The target is a PAS domain-containing protein from Bradyrhizobium, possibly a single domain of it: MPRKRTEEFLAAIVENVPEGILVKDARNLRYLFVNKAAEEMIGMSRSEIMGKTPRELFPIQAAELIEKRDRQLLERKQQLEAIVDTVDNPVRGRRTIAVRRLQIGGPDRESHLFVSMVEDRTGQAEVAAQTGVAA

The starting binder is a nanobody of 117 residues: QVQLQESGGGLVQAGGSLRLSCKASGILRGVDSVTWYRQAPGKERELVALITRGGETYTVDSVKGRFTISRDNVQNTVYLEMNNLKPEDTAVYYCNAEIIMFLLDYWGQGTQVTVSS

Predicted structure:
Amino acid sequence: MPRKRTEEFLAAIVENVPEGILVKDARNLRYLFVNKAAEEMIGMSRSEIMGKTPRELFPIQAAELIEKRDRQLLERKQQLEAIVDTVDNPVRGRRTIAVRRLQIGGPDRESHLFVSMVEDRTGQAEVAAQTGVAA
Amino acid sequence: QVQLQESGGGLVQAGGSLRLSCKASGILRGVDSVTWYRQAPGKERELVALITRGGETYTVDSVKGRFTISRDNVQNTVYLEMNNLKPEDTAVYYCNAEIIMFLLDYWGQGTQVTVSS
């Protein structure tokens, strides 16, 4: 299979999966890639996000928390961290959010990346409740 | 360090007006929602008003028609316009910002509103 065709296929898959995907250089914390779902979740275009750090994009406290989570992955030598939580507000209702964070490569590698994958599972819970008869 | 800075509180007579400001120390547009809460002495913190990134708003029934929330992404500030203030509106007012994709929220330090009869 030609290398160029494979790259186009992989790019199309990543662009169109429903999960938000963000990729950041682990050394300088600059975003290298965002897919379409991530643009929608952030409310910013990829041209606004690419090449920026969390400190340049978000309020400083939020950026510091993001950086702390990145350092924890590094310090614990974790390849993957997963968190699922529920957020609730009167405008958007109850939402279940799953975040997976992983690192690719490492400090001694030529390339070292932090990858975030974010999924809104609210629709899955609603479909289950609508079709499910627990009793 | 304060990441959200509330201001505009103070002492006002019943029937008066105040405008509270919640200023972010960074770009506000990436924040999914900003919520004003209040806490009177001896009471639990309660939600007052919320505005989403898209501009949708919510206000609780006890202040509906009197309080208006708005958002200015150029100034990175959320406002709470409070009109026809009543003594029961006396509280410390806090803003909270939520970024859902990182499962995080953060608070300001609060601003005191005191409504005298």

Both chains are numbered sequentially, without antibody numbering. The target site combines helix residues such as I42, L57, I66 and R69, strand residues such as L22, I97 and V118, and loop residues including F58, P59, P90 and V91. The binder's CDR3 lies against the helices and strands, while its CDR2 meets the P90–V91 loop. All structures and effects on binding described here come from prediction, not laboratory measurement. Each trial alters the best design so far, called the baseline.

## Trial 1: L50V

Variant L50V shows essentially no change in predicted affinity. In the baseline, L50 of CDR2 rests against target N89, P90 and V91. The shorter valine keeps P90 and V91 but no longer reaches N89, which suggests that this last contact matters little here. Leucine stays.

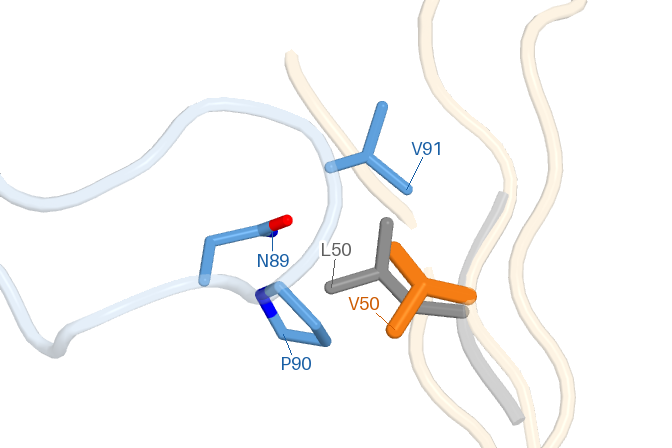
L50V beside target N89, P90 and V91, with the old side chain gray, the new one orange and the target's residues blue. Here and below, any dashes link polar atoms that lie close in one sampled model; some don't hold up in repeat predictions, and the text doesn't count them.

## Trial 2: R29K and Y106L

With R29K and Y106L, predicted engagement with the target strengthens. In CDR1, lysine preserves the arginine's salt bridge to target E48. In CDR3, leucine lies against target P59 and Q61, as tyrosine did.

The differences appear elsewhere. Binder E98 gains a hydrogen bond to target N89, L47 reaches V91, and L50 exchanges N89 and P90 for R92, while T52 leaves V91. This trial cannot apportion credit between the replacements, and both enter the baseline.

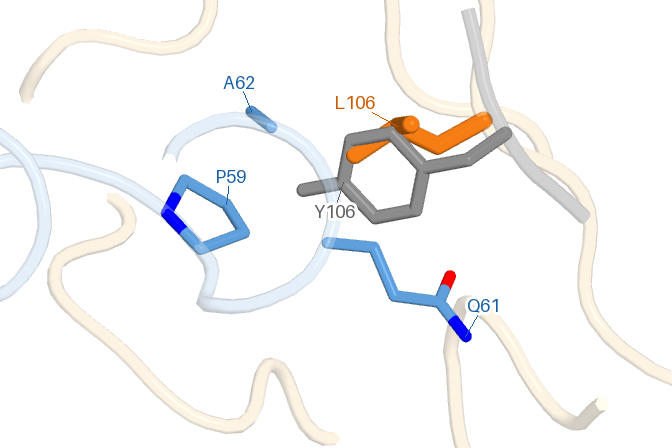
Y106L with target P59, Q61 and A62.

## Trial 3: I27L

With I27L, the binder's modelled hold on the target is about the same. Isoleucine at this CDR1 position touches target M44 and L57, whereas leucine touches only L57. The two side chains match in size and hydrophobicity, which may be why the exchange is tolerated. I27 is retained.

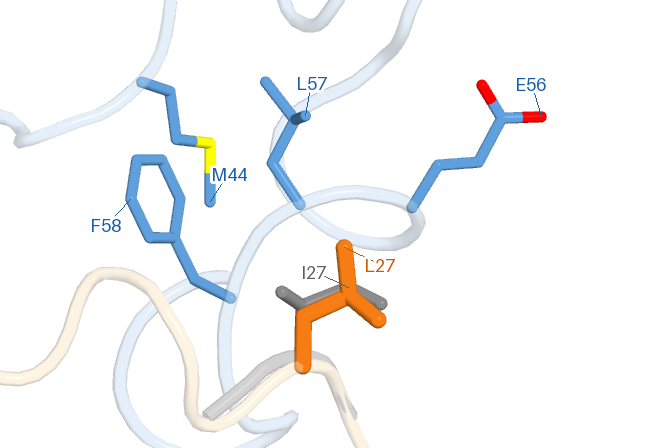
I27L with target M44, E56, L57 and F58.

## Trial 4: R53Y

The R53Y variant underperforms the baseline in predicted binding. R53, in CDR2, hydrogen-bonds to the backbone of target M41 and lies against G43. Tyrosine keeps only the G43 contact. Binder L103 gains target I83, but L47, L50 and E98 lose contacts with V91, R92 and N89, respectively. Arginine's long, flexible side chain probably reaches this stretch of backbone in a way a rigid ring cannot, and it is kept.

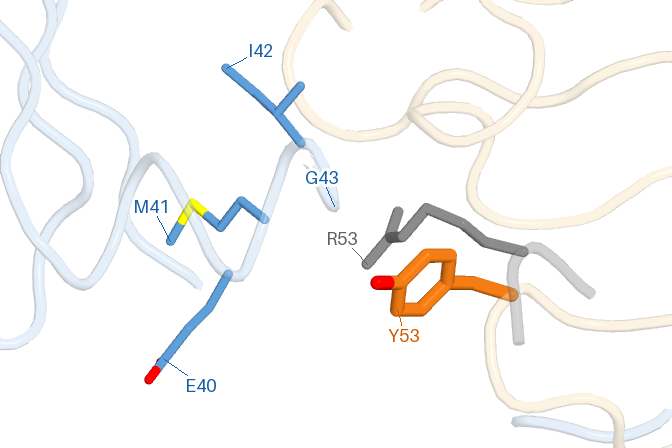
R53Y with target E40, M41, I42 and G43.

## Trial 5: G30N

For G30N, the computed change in binding is an increase. Glycine at this CDR1 position only grazes target I42 and M44. Asparagine sits against M44 and F58 and hydrogen-bonds to the backbone of L57. Binder I27 and I99 also meet target F58, and L104 reaches I66.

A small amide seems well suited to a spot that offers both nonpolar surface and an accessible backbone group. The gain comes despite the loss of binder K29's salt bridge to E48 and binder E98's bond to N89. N30 joins the baseline.

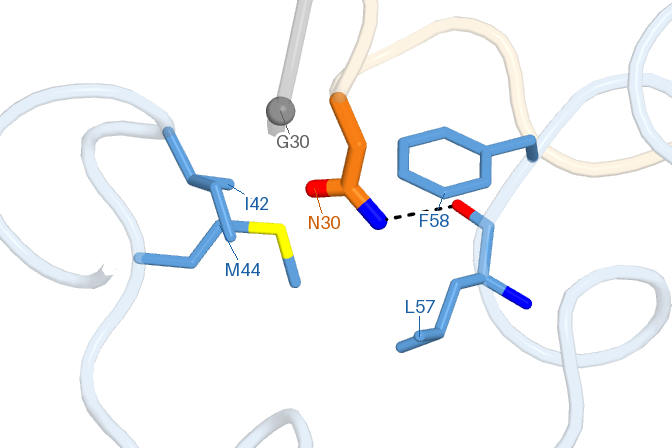
G30N with target I42, M44, L57 and F58.

## Trial 6: D32N

Between D32N and the baseline, the predicted advantage goes to the baseline. D32, in CDR1, makes only glancing contact with target M41 and R92, and asparagine brushes M41 alone. Binder I27 loses target F58, and R53 loses a hydrogen bond to the I42 backbone. Aspartate's particular combination of charge and short reach may help position the loops, though its sparse contacts leave this uncertain. D32 remains.

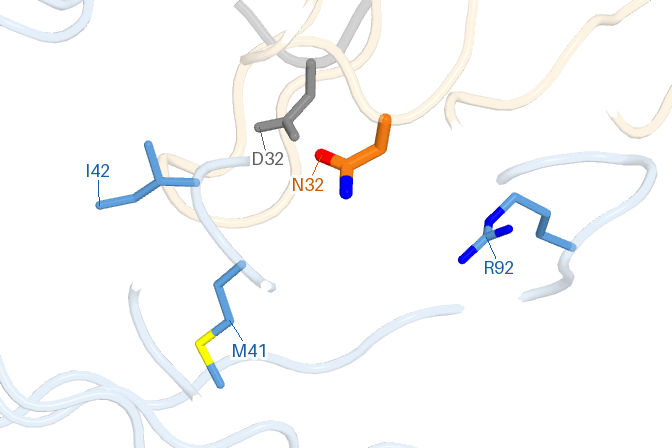
D32N with target M41, I42 and R92.

## Trial 7: T52Q and L106Y

The variant carrying T52Q and L106Y shows a loss in predicted affinity. T52 of CDR2 has no consistent contact in this baseline, while glutamine hydrogen-bonds to target N89 and touches V91. In CDR3, tyrosine keeps target P59 and Q61 but gives up the leucine's contact with A62. Binder L50 gains P90, and I27 loses F58. A new hydrogen bond thus does not ensure a better design, although this trial cannot assign the loss to either replacement. Neither is adopted.

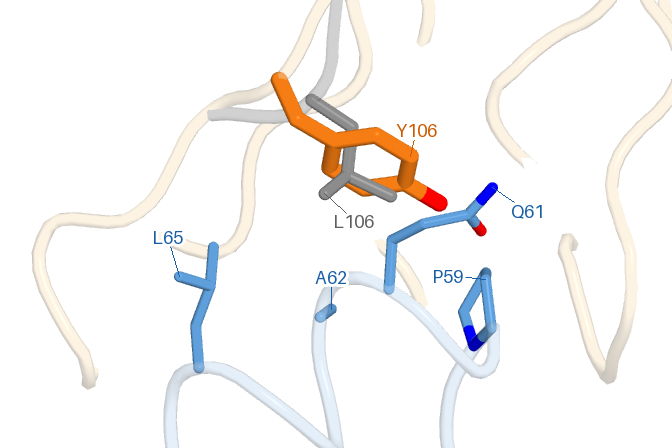
L106Y with target P59, Q61, A62 and L65.

## Trial 8: M101R and L104I

With M101R and L104I, predicted engagement falls sharply. In the baseline's CDR3, M101 nestles among target L22, I42 and V118, and L104 lies against L65, I66 and R69. The variant cannot be placed reliably, so its contacts are unknown. Burying a charged arginine among nonpolar residues would be costly, but isoleucine's branch near the backbone could also disturb the fit. Both replacements are discarded.

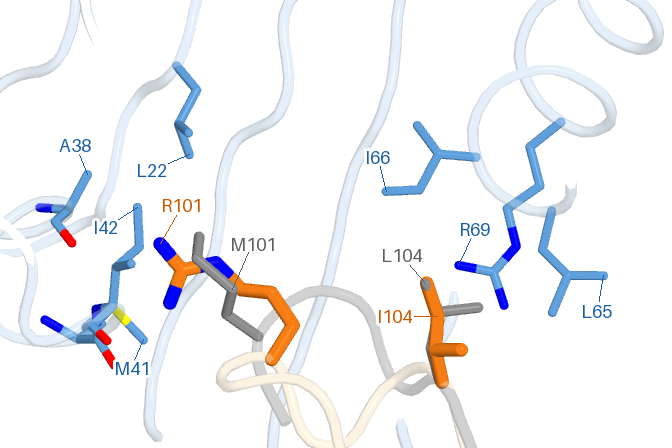
M101R and L104I laid onto the earlier design's pose, with target L22, I42, L65, I66 and R69 among the residues shown.

## Trial 9: D105N

With D105N, the modelled hold on the target tightens. Neither aspartate nor asparagine at this CDR3 position makes lasting contact with the target. Over in CDR2, L50 regains target N89 and T52 regains V91. Removing the charge may alter how CDR3 settles, but the local contacts do not explain the improvement. N105 is carried forward.

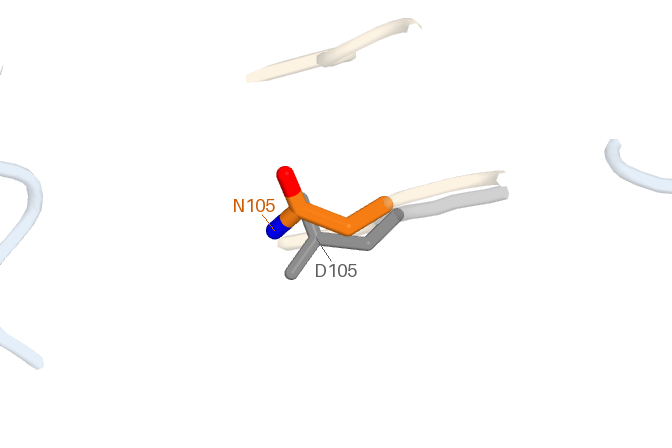
D105N, with no target residue close enough to be drawn.

## Trial 10: L104M

In predicted binding, L104M falls short of the baseline. This CDR3 leucine spans target A62, L65, I66 and R69, whereas methionine touches Q61 and A62, and the binder shifts. Framework residues A24 and S25 lose their contacts with target P59 and I60, including a backbone hydrogen bond. New contacts from binder I27 to P59, K29 to E48 and L47 to V91 do not compensate. The helix face appears to need leucine's shape as well as its hydrophobicity, and L104 stays.

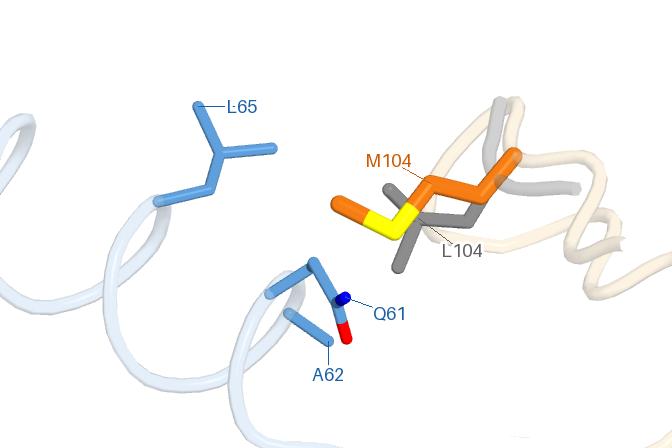
L104M with target Q61, A62 and L65, the old binder laid onto the new pose.

## Trial 11: Y58L

For Y58L, the computed change in binding is a large decrease. Binder Y58, in CDR2, rests on target P90, while leucine meets V91 instead. K29 recovers its salt bridge to target E48, but framework Q3, A24 and S25 lose contacts along target P59–Q61. Aromatic rings stack well against proline, and this pairing may steady the whole binder. Tyrosine is retained.

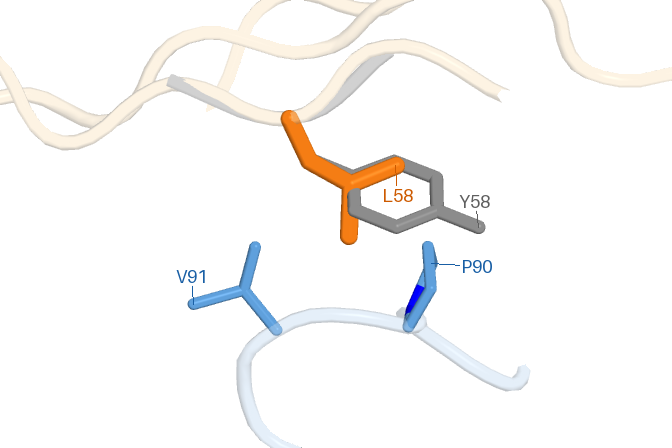
Y58L with target P90 and V91, the old binder laid onto the new pose.

## Trial 12: I27F

Comparing I27F with the baseline, the predicted advantage lies heavily with the baseline. In CDR1, I27 now contacts target L57 and F58. Phenylalanine loses both and touches P59. Since leucine was tolerated in an earlier baseline, the position seems to accept a medium aliphatic side chain but not a bulky ring. I27 stays.

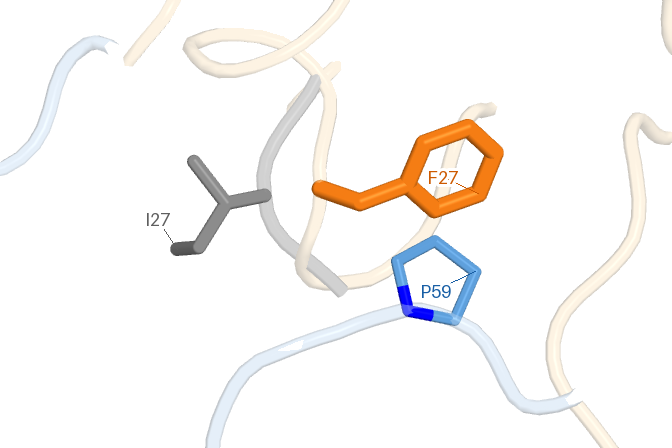
I27F with target P59, the old binder laid onto the new pose.

## Trial 13: D32E

Variant D32E loses predicted affinity. Where the CDR1 aspartate only skims target M41 and R92, the longer glutamate forms a salt bridge with R92. Binder L50, however, loses target N89. The new bridge may come at the expense of nearby packing. Since D32N also fared worse, both length and charge appear to matter, and aspartate is kept.

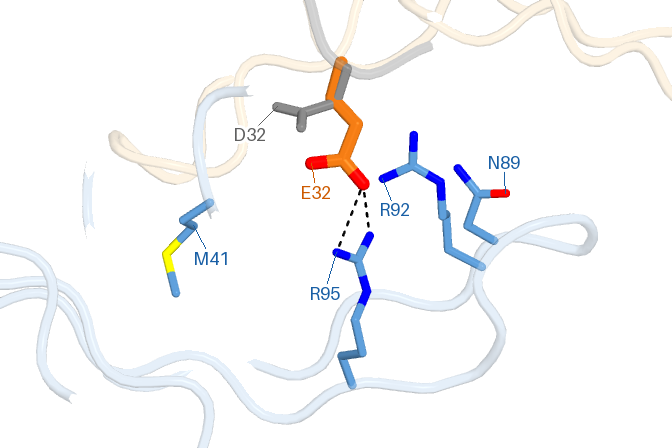
D32E with target M41, N89, R92 and R95.

## Trial 14: S33K

The S33K variant's predicted engagement weakens greatly. S33, in CDR1, lightly touches target N89 and R92, while lysine just brushes D88. Binder L50 loses target N89, and T52 loses V91. A long, positive side chain near R92 plausibly crowds or repels this loop, loosening its fit against CDR2. Serine remains.

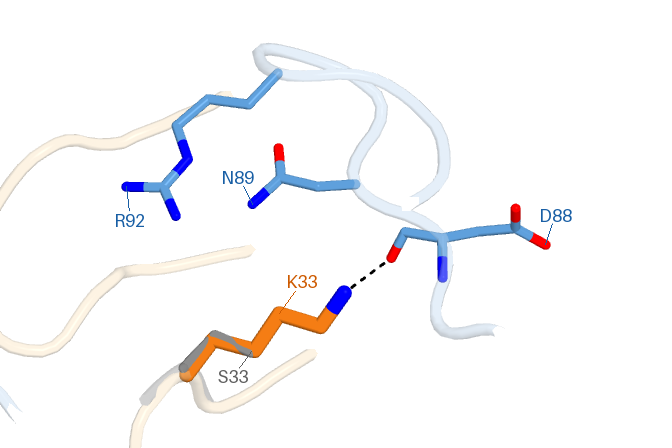
S33K with target D88, N89 and R92.

## Trial 15: L104Y

With L104Y, the modelled hold loosens markedly. The CDR3 leucine fits against target A62, L65, I66 and R69, but the tyrosine variant yields no dependable placement. The ring may be too large for this helix face, consistent with the shape preference suggested by L104M. The replacement is dropped.

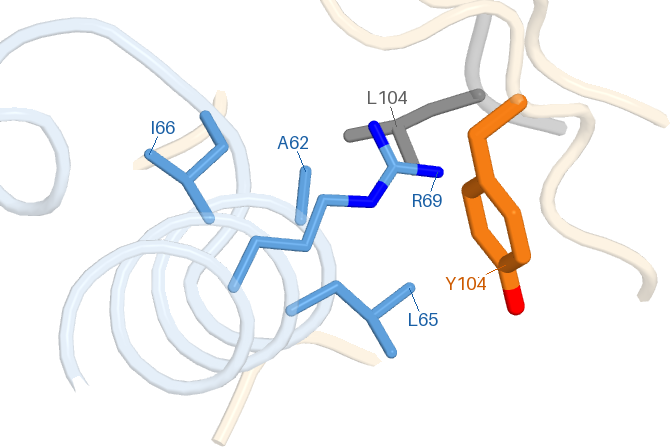
L104Y laid onto the earlier design's pose, with target A62, L65, I66 and R69.

## Trial 16: L106Y

On its own, L106Y ranks far below the baseline in predicted binding. Tyrosine at this CDR3 position again keeps target P59 and Q61 but loses A62. Binder A24, S25 and I27 also lose target P59, I60 and F58, respectively. The compact leucine probably lets the neighboring framework and CDR1 lie closer to the target. This isolated reversal suggests that Y106L contributed in trial 2, and L106 stays.

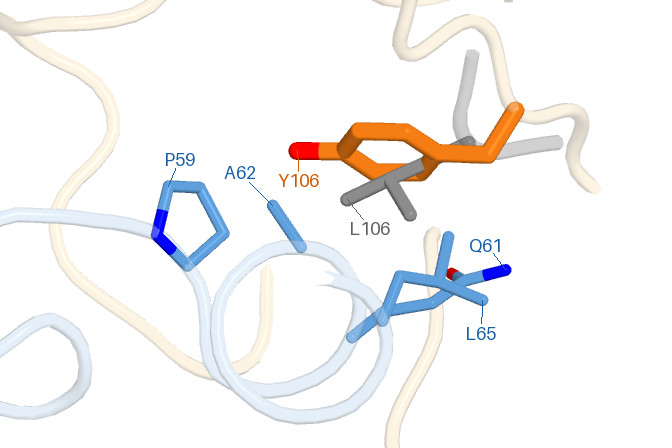
L106Y with target P59, Q61, A62 and L65.

## Trial 17: R53Y

For R53Y in the present baseline, computed binding decreases steeply. The CDR2 arginine hydrogen-bonds to the backbone of target I42. Tyrosine bonds to the backbone of G43 instead and lies against G43 and M44. Together with trial 4, this suggests that arginine's reach to M41–I42, or perhaps its charge, is worth more than the ring's contacts. R53 is kept.

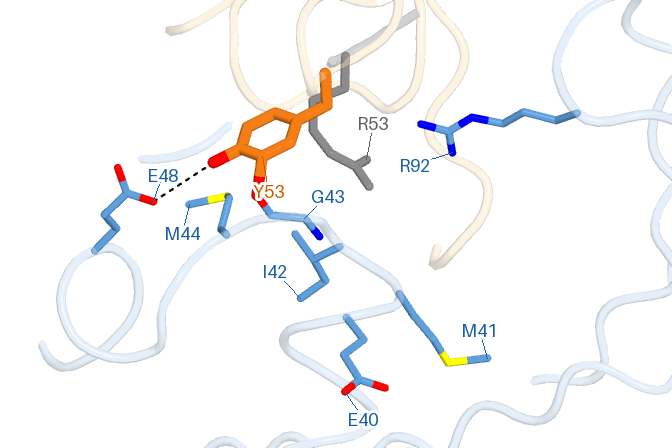
R53Y with target residues E40 through M44, E48 and R92.

## The final design

The best design is the baseline established in trial 9, carrying R29K, G30N, D105N and Y106L. Its predicted binding is far better than that of the starting design, and its modelled interface is moderately confident.

Its sequence is: QVQLQESGGGLVQAGGSLRLSCKASGILKNVDSVTWYRQAPGKERELVALITRGGETYTVDSVKGRFTISRDNVQNTVYLEMNNLKPEDTAVYYCNAEIIMFLLNLWGQGTQVTVSS

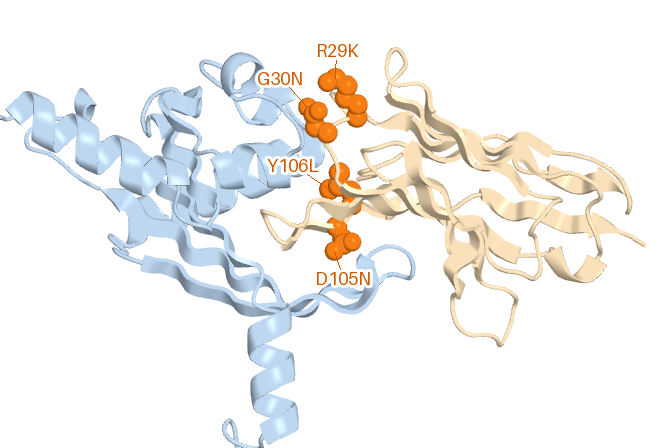
The final complex, with the target pale blue, the binder pale orange and side chains that differ from the start as orange spheres.

## What this target wants

The predictions favor a hydrophobic CDR3 of closely fitting shape. Binder M101 meets target L22, I42 and V118, F102 lies against F58 and I66, and I100 and L103 cover the strands around I97, although none of these was varied alone. Leucine is preferred at binder position 104, against the A62–R69 helix, and at 106, beside P59–A62. Between them, neutral asparagine does better than aspartate.

Around this core, the predictions favor a medium aliphatic residue at binder position 27 and asparagine at 30, both facing target L57 and F58. They also favor arginine at 53 for the target backbone near I42, and tyrosine at 58 for target P90. Binder position 50 tolerates leucine or valine, while 32 and 33 do best with their original aspartate and serine.

The replacements to avoid, on these predictions, are aromatic rings at binder positions 27, 53, 104 and 106, loss of the ring at 58, longer charged side chains at 32 and 33, and probably a charge at 101. An added salt bridge or hydrogen bond does not appear to pay when the surrounding packing suffers.